Q: The target is a cupin domain-containing protein from Actinomycetota, possibly a single domain of it.

Target sequence: MSPVVPIAARRRHETPAGVMTTLASPTLGATTRLSLWEVAMAAGASGPLHTIDSEQIWTLFEGEIAITVGERREVLRPGDTLAVAGGVGRQVQATTDARLLVCGNGDAVASVPGQPTPLGTPPWIA

Starting antibody Fv, numbered sequentially along each chain: VH: EVQLQQSGAELVRPGALVKLSCKASGFIILHSPIHWVKQRPEQGLEWIGWILPQRGKIIYDPRFRGKASITADTSSNTAYLQLSSLTSEDAAVYYCATAEIWFGTLLSYWGQGTTLTVSA VL: DIQMTQSPSSLFASLGGKVTITCKASQDIRNSLAWFQHKPGKGPRLLIHYASKLQPGIPSRFSGSGSGRDYSFSISNLEPEDIATYYCLQNIGGFTFGGGTKLEIK

Folding the sequences together gives this model.
Amino acid sequence: MSPVVPIAARRRHETPAGVMTTLASPTLGATTRLSLWEVAMAAGASGPLHTIDSEQIWTLFEGEIAITVGERREVLRPGDTLAVAGGVGRQVQATTDARLLVCGNGDAVASVPGQPTPLGTPPWIA
Amino acid sequence: EVQLQQSGAELVRPGALVKLSCKASGFIILHSPIHWVKQRPEQGLEWIGWILPQRGKIIYDPRFRGKASITADTSSNTAYLQLSSLTSEDAAVYYCATAEIWFGTLLSYWGQGTTLTVSA
Amino acid sequence: DIQMTQSPSSLFASLGGKVTITCKASQDIRNSLAWFQHKPGKGPRLLIHYASKLQPGIPSRFSGSGSGRDYSFSISNLEPEDIATYYCLQNIGGFTFGGGTKLEIK
């Protein structure tokens, strides 16, 4: 079997916040720990406020987004990269059509701040 | 599609032990919390607890500690509810449930229920 | 523990009418409240989450409102298939169902 995950094999999930496309994960390309996925957001789209229990790296390559991390608001432009610590609340807003890559642990658990029951691992990460 | 298929009706004696199953399809239970709920006609719905197999975390309502044991077998994609020292108060319909993974919507998918009858 | 007081426990209504069911929490639950329909022989059906957000596929004659500790659920234009028991659920501190409301239609 080829170790390459071709573009045609990418796994796609549509959400109200945007389109999540898995490039590699424990279930796609047999990674042991890491997942890599693309997020495509339409202008004006907003993701939910949530936490992830492990670190993520966000790199924007098209458009512009604002990401609120804790109480800080960061604006990303093409080429900008942001590391987001585990356990910190985050929320993404697209000011334009935007595309970004995110890398994080494939076993990451998402939660809603203030709610004791976790959401589990998003399917585009797993 | 997300489905939760529960084991069939059980008829057991007082003092016995029973293990109910909940097989998931359309998602992997390793990554999602699975809840158990008890339903008696006069008592309504009572939440028992949940398991997140990925983290080995299990939470019970205090009323069910010592009565209920929630486990999961990720290789068979199946969650279990074990009830011990059965009495007539345990006779009920038991449901498993999980959340839609988006938007924090909890208990959006339910199994069909398992009827437990406890007879002398 | 967060207690949920659901009223009324039973309700009779006419076809085409409207009913309202209430749930009161013992403390602020910040809209972390859902409404379920339960019919015998089937698992509960989620109707409304986050106090007022209608689940996909649920008719708009179902509605929810409220904030803080006080929440309401209404069904307008009652139909025969609405005969069921309805429950609220809080999920901000543990999981607590209300006592349920059995709806009968004449």

A: The structures and binding effects discussed here are all computational predictions, not experimental measurements.

Q: The first step combines heavy-chain P to Y at position 33, in CDR-H1, with I to Y at position 101, in CDR-H3. What happens?

A: The modelled interface deteriorates sharply. In the starting design, heavy-chain P33 rests against target P118 and heavy-chain I101 against target P123. With both tyrosines in place, no reliable bound arrangement emerges. The larger rings may crowd this proline-rich loop of the target, but neither edit can be blamed individually. The starting design remains the current lead.

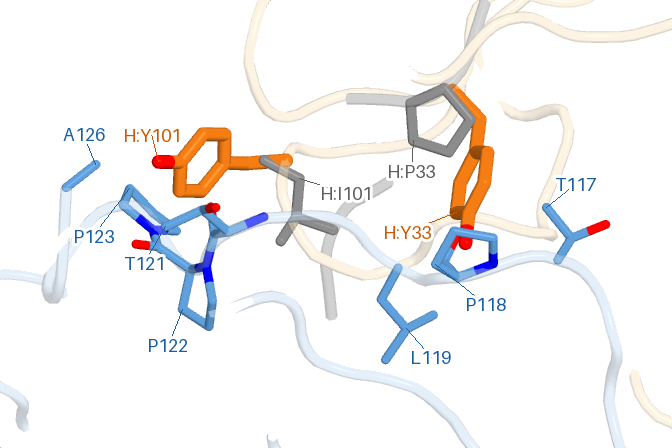
Heavy-chain P to Y at position 33 and I to Y at position 101 are overlaid on the earlier pose near target P118 and P123, with old side chains gray, new ones orange and target residues blue. Dashes in these pictures mark polar contacts in a single prediction; some don't hold up in repeat predictions, and the text doesn't count them.

Q: What about heavy-chain W to D at position 102, in CDR-H3?

A: Predicted binding is essentially unchanged. The tryptophan lies against target T15, P123 and W124, whereas the much smaller aspartate touches target P16. Meanwhile, heavy-chain P33 picks up target L119 and heavy-chain I101 picks up target P122, which may offset the loss of the ring. The edit is not kept.

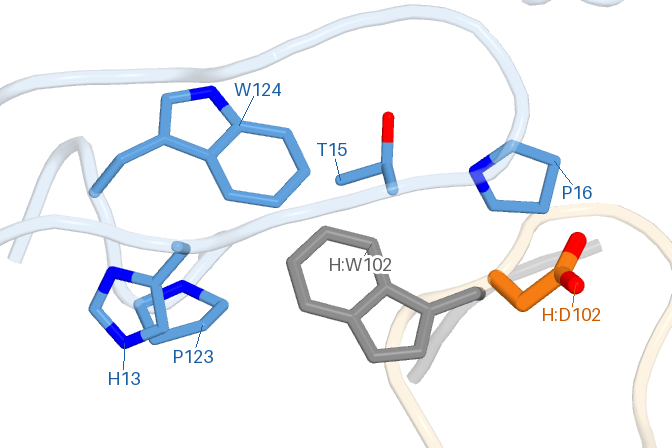
Heavy-chain W to D at position 102 is shown with target H13, T15, P16, P123 and W124.

Q: And heavy-chain I to L at position 101?

A: The modelled interface holds level. Leucine meets target P123 just as isoleucine does, as might be expected of hydrophobic side chains of equal size. Heavy-chain P33 gains contact with target L119, while heavy-chain W102 loses target W124. Isoleucine stays.

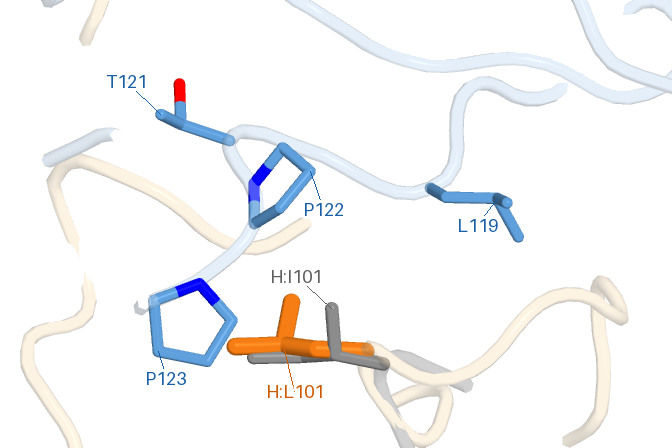
Heavy-chain I to L at position 101 is shown with target L119, T121, P122 and P123.

Q: How does light-chain F to Y at position 95, in CDR-L3, fare?

A: It is neither a better nor a poorer predicted binder. Phenylalanine sits against target T117, and tyrosine, with its added hydroxyl, hydrogen-bonds to that residue instead. Heavy-chain I101 also reaches target P122. A new hydrogen bond need not be a net gain, since both partners give up interactions with water to form it. The current lead is unchanged.

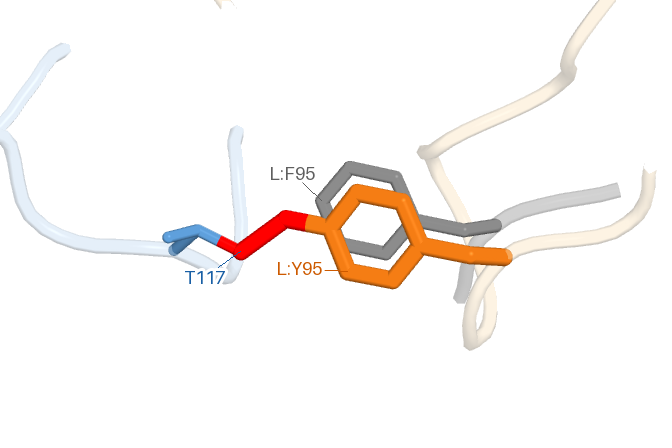
Light-chain F to Y at position 95 is shown beside target T117.

Q: What comes of heavy-chain G to F at position 104, in CDR-H3?

A: The modelled interface improves. Glycine, having no side chain, only grazes target L119, while phenylalanine settles against target P48, H50 and L119. The ring probably fills vacant space, bridging parts of the target that are distant in sequence.

Heavy-chain P33 and A99 now touch target L119 as well, and heavy-chain I101 reaches target P122, although heavy-chain R55 loses contact with target V109. This variant becomes the current lead.

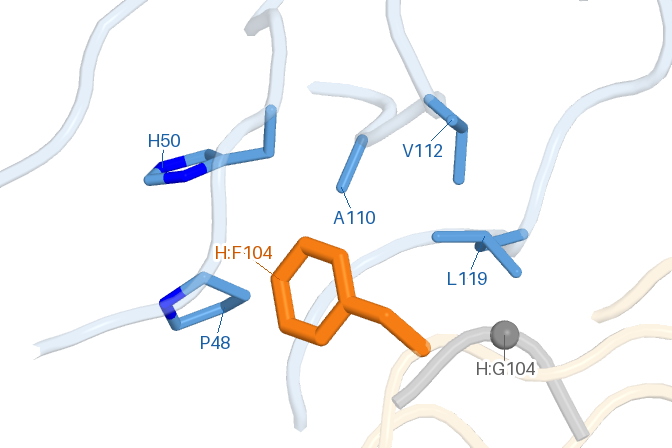
Heavy-chain G to F at position 104 is shown among target P48, H50, A110, V112 and L119.

Q: What does light-chain Y to I at position 50, in CDR-L2, do?

A: It makes no real difference to predicted binding. Neither side chain has a consistent contact with the target, so the position appears to contribute little directly. Heavy-chain Q54 gains packing against target D107, but the edit is not carried forward.

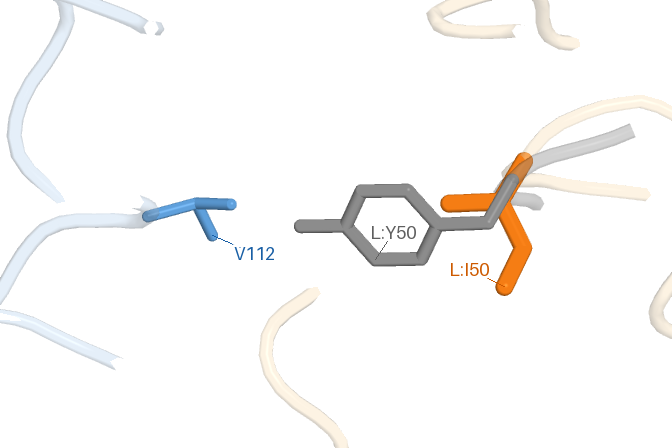
Light-chain Y to I at position 50 is shown with target V112.

Q: Next is heavy-chain P to V at position 33. How does it compare?

A: This is a better predicted binder. In the current lead, the proline touches target P118 and L119. Valine retains only P118, and heavy-chain L52 loses its own contact with that target proline, so the contacts do not explain the gain. Valine is still compact and hydrophobic but frees the backbone from proline's ring, which might let CDR-H1 sit more comfortably. It joins heavy-chain F104 in the current lead.

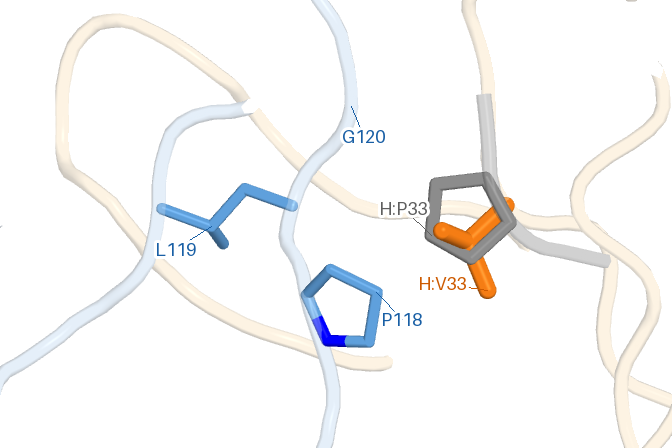
Heavy-chain P to V at position 33 is shown with target P118, L119 and G120.

Q: What happens with heavy-chain R to Y at position 55, in CDR-H2?

A: The result is a far poorer predicted binder. The arginine forms salt bridges with target D53 and D107 and hydrogen-bonds to the backbone of D107. With tyrosine, the complex has no dependable pose. Tyrosine can donate a hydrogen bond, but it has no positive charge to offer this acidic patch, which is the likely problem. Arginine stays.

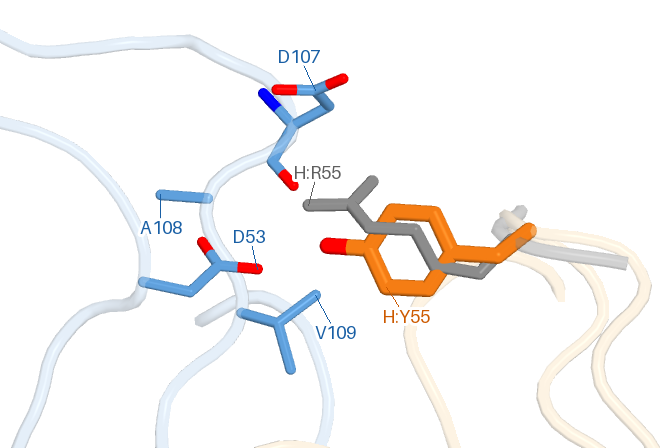
Heavy-chain R to Y at position 55 is overlaid on the earlier pose beside target D53, D107, A108 and V109.

Q: And heavy-chain R to P at position 55?

A: The modelled interface deteriorates badly. The arginine's salt bridges and hydrogen bond disappear, and proline makes no lasting contact in their place. Neighbouring heavy-chain Q54 also loses its hydrogen bonds to target T121 and the backbone of target D107. Besides removing the charge, proline may distort the loop. The edit is dropped.

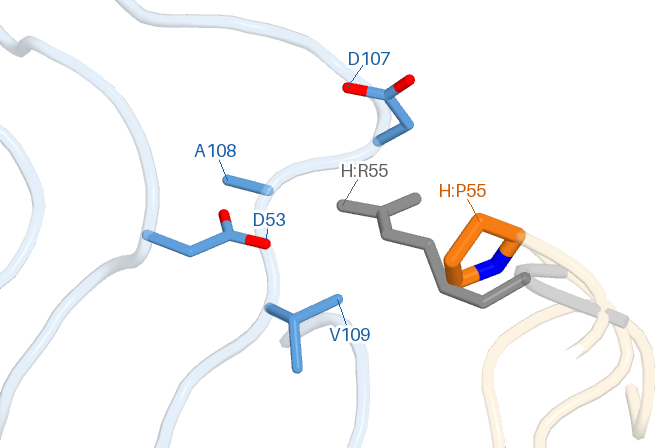
Heavy-chain R to P at position 55 is shown with target D53, D107, A108 and V109.

Q: What about heavy-chain R to M at position 55?

A: It is a much poorer predicted binder, with no trustworthy placement on the target. Methionine is long and flexible like arginine, but it cannot form the salt bridges to target D53 and D107. Taken with tyrosine and proline, this suggests that the charged, hydrogen-bonding tip is what matters here. The current lead keeps its arginine.

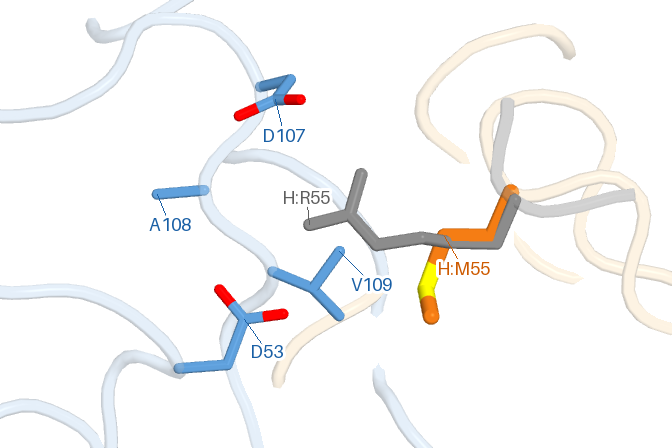
Heavy-chain R to M at position 55 is overlaid on the earlier pose near target D53, D107, A108 and V109.

Q: How does light-chain F to Q at position 95 turn out?

A: Predicted binding stays about where it is. Glutamine trades the ring's packing against target T117 for a hydrogen bond, much as tyrosine does. Heavy-chain L106 loses its contact with target Q115, and light-chain N91 loses a backbone-mediated hydrogen bond to the same residue. Position 95 seems to accept either aromatic or polar side chains, and phenylalanine remains.

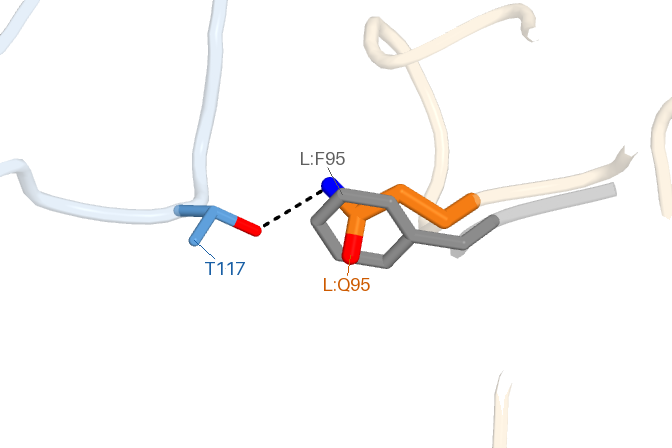
Light-chain F to Q at position 95 is shown next to target T117.

Q: Heavy-chain W to D at position 102 now returns, in a design carrying heavy-chain V33 and F104. What is the outcome?

A: This time the modelled interface improves. Here the tryptophan lies against target H13, T15, P123 and W124. Aspartate gives up P123 and W124 but keeps H13 and T15, and it hydrogen-bonds to H13, a natural partner for a carboxylate.

That bond is absent when the same edit is made in the starting design. The intervening edits may position CDR-H3 so that it can form, which would explain why the value of this edit depends on its background. The aspartate enters the current lead.

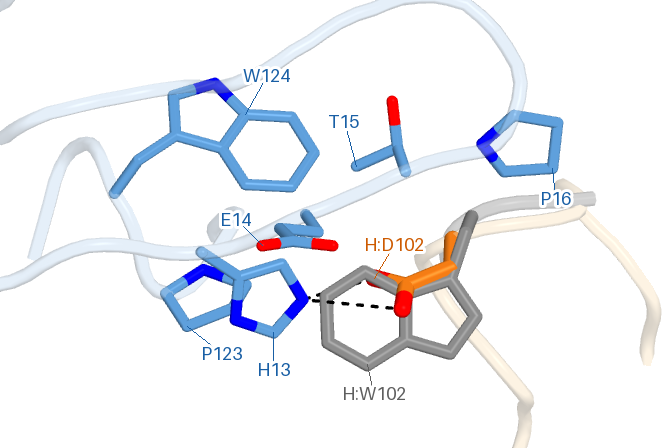
Heavy-chain W to D at position 102 is shown with target H13, E14, T15, P16, P123 and W124.

Q: What follows from pairing heavy-chain H to Y at position 31, in CDR-H1, with L to F at position 52, in CDR-H2?

A: Together they give a better predicted binder. Tyrosine preserves the histidine's packing against target T121 and A126, along with the backbone-to-backbone hydrogen bond to T121, and extends to target T27. Phenylalanine keeps the leucine's contact with target V109 and adds target G120, whose lack of a side chain lets a ring approach closely.

Heavy-chain Q54 loses its hydrogen bond to the backbone of target D107, and heavy-chain F104 loses a contact with target V112. Broader coverage by the larger rings may outweigh these losses, though neither edit can be credited alone. Both are carried forward.

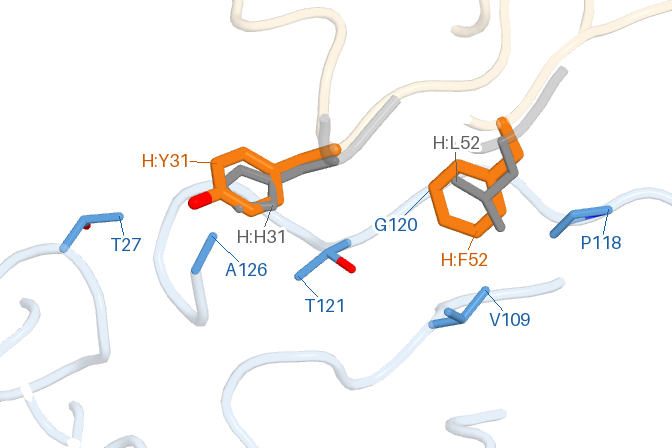
Heavy-chain H to Y at position 31 and L to F at position 52 are shown with target T27, V109, G120, T121 and A126.

Q: And heavy-chain L to P at position 106, in CDR-H3?

A: The modelled interface is about as good as before. Leucine touches target T117 and L119, while the shorter proline keeps only L119. In possible compensation, heavy-chain V33 and A99 gain contact with target L119, and heavy-chain W50 hydrogen-bonds to target T117. Leucine is retained.

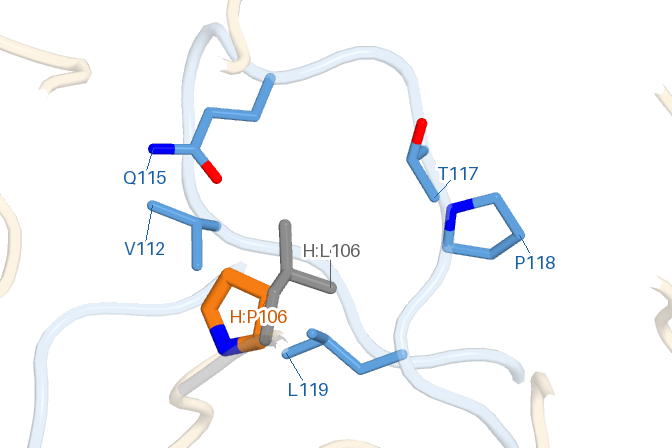
Heavy-chain L to P at position 106 is shown with target V112, Q115, T117, P118 and L119.

Q: Which design is best overall?

A: It is the current lead, with heavy-chain H to Y at position 31, P to V at 33, L to F at 52, W to D at 102 and G to F at 104, and an unchanged light chain. It is a far better predicted binder than the start, and its interface is confidently modelled.

Final sequence: VH: EVQLQQSGAELVRPGALVKLSCKASGFIILYSVIHWVKQRPEQGLEWIGWIFPQRGKIIYDPRFRGKASITADTSSNTAYLQLSSLTSEDAAVYYCATAEIDFFTLLSYWGQGTTLTVSA VL: DIQMTQSPSSLFASLGGKVTITCKASQDIRNSLAWFQHKPGKGPRLLIHYASKLQPGIPSRFSGSGSGRDYSFSISNLEPEDIATYYCLQNIGGFTFGGGTKLEIK

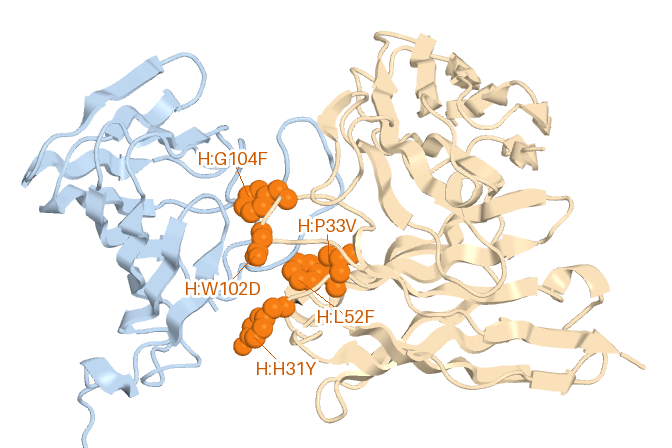
The whole final complex is shown with the target pale blue, the binder pale orange and side chains that differ from the start as orange spheres.

Q: What does this target want from a binder?

A: The predictions favor hydrophobic coverage of the target loop from T117 to P123, supported by polar anchors. On the heavy chain, that means compact V33 and aromatic W50 against target P118, an aliphatic residue at 101 against target P123, and a ring at 104 spanning target P48, H50 and L119. Heavy-chain Y31 and F52 are favored as a pair.

The clearest anchor is heavy-chain R55, facing the acidic patch at target D53 and D107. Heavy-chain Q54 hydrogen-bonds to target T121, and heavy-chain D102 to target H13, though the aspartate helps only in the design already carrying V33 and F104. Light-chain S32 and N91 add hydrogen bonds to target Q115.

Light-chain positions 50 and 95 and heavy-chain position 106 tolerate the edits tried without gaining from them. The predictions argue against uncharged replacements for heavy-chain R55, and against placing tyrosines at heavy-chain positions 33 and 101 together.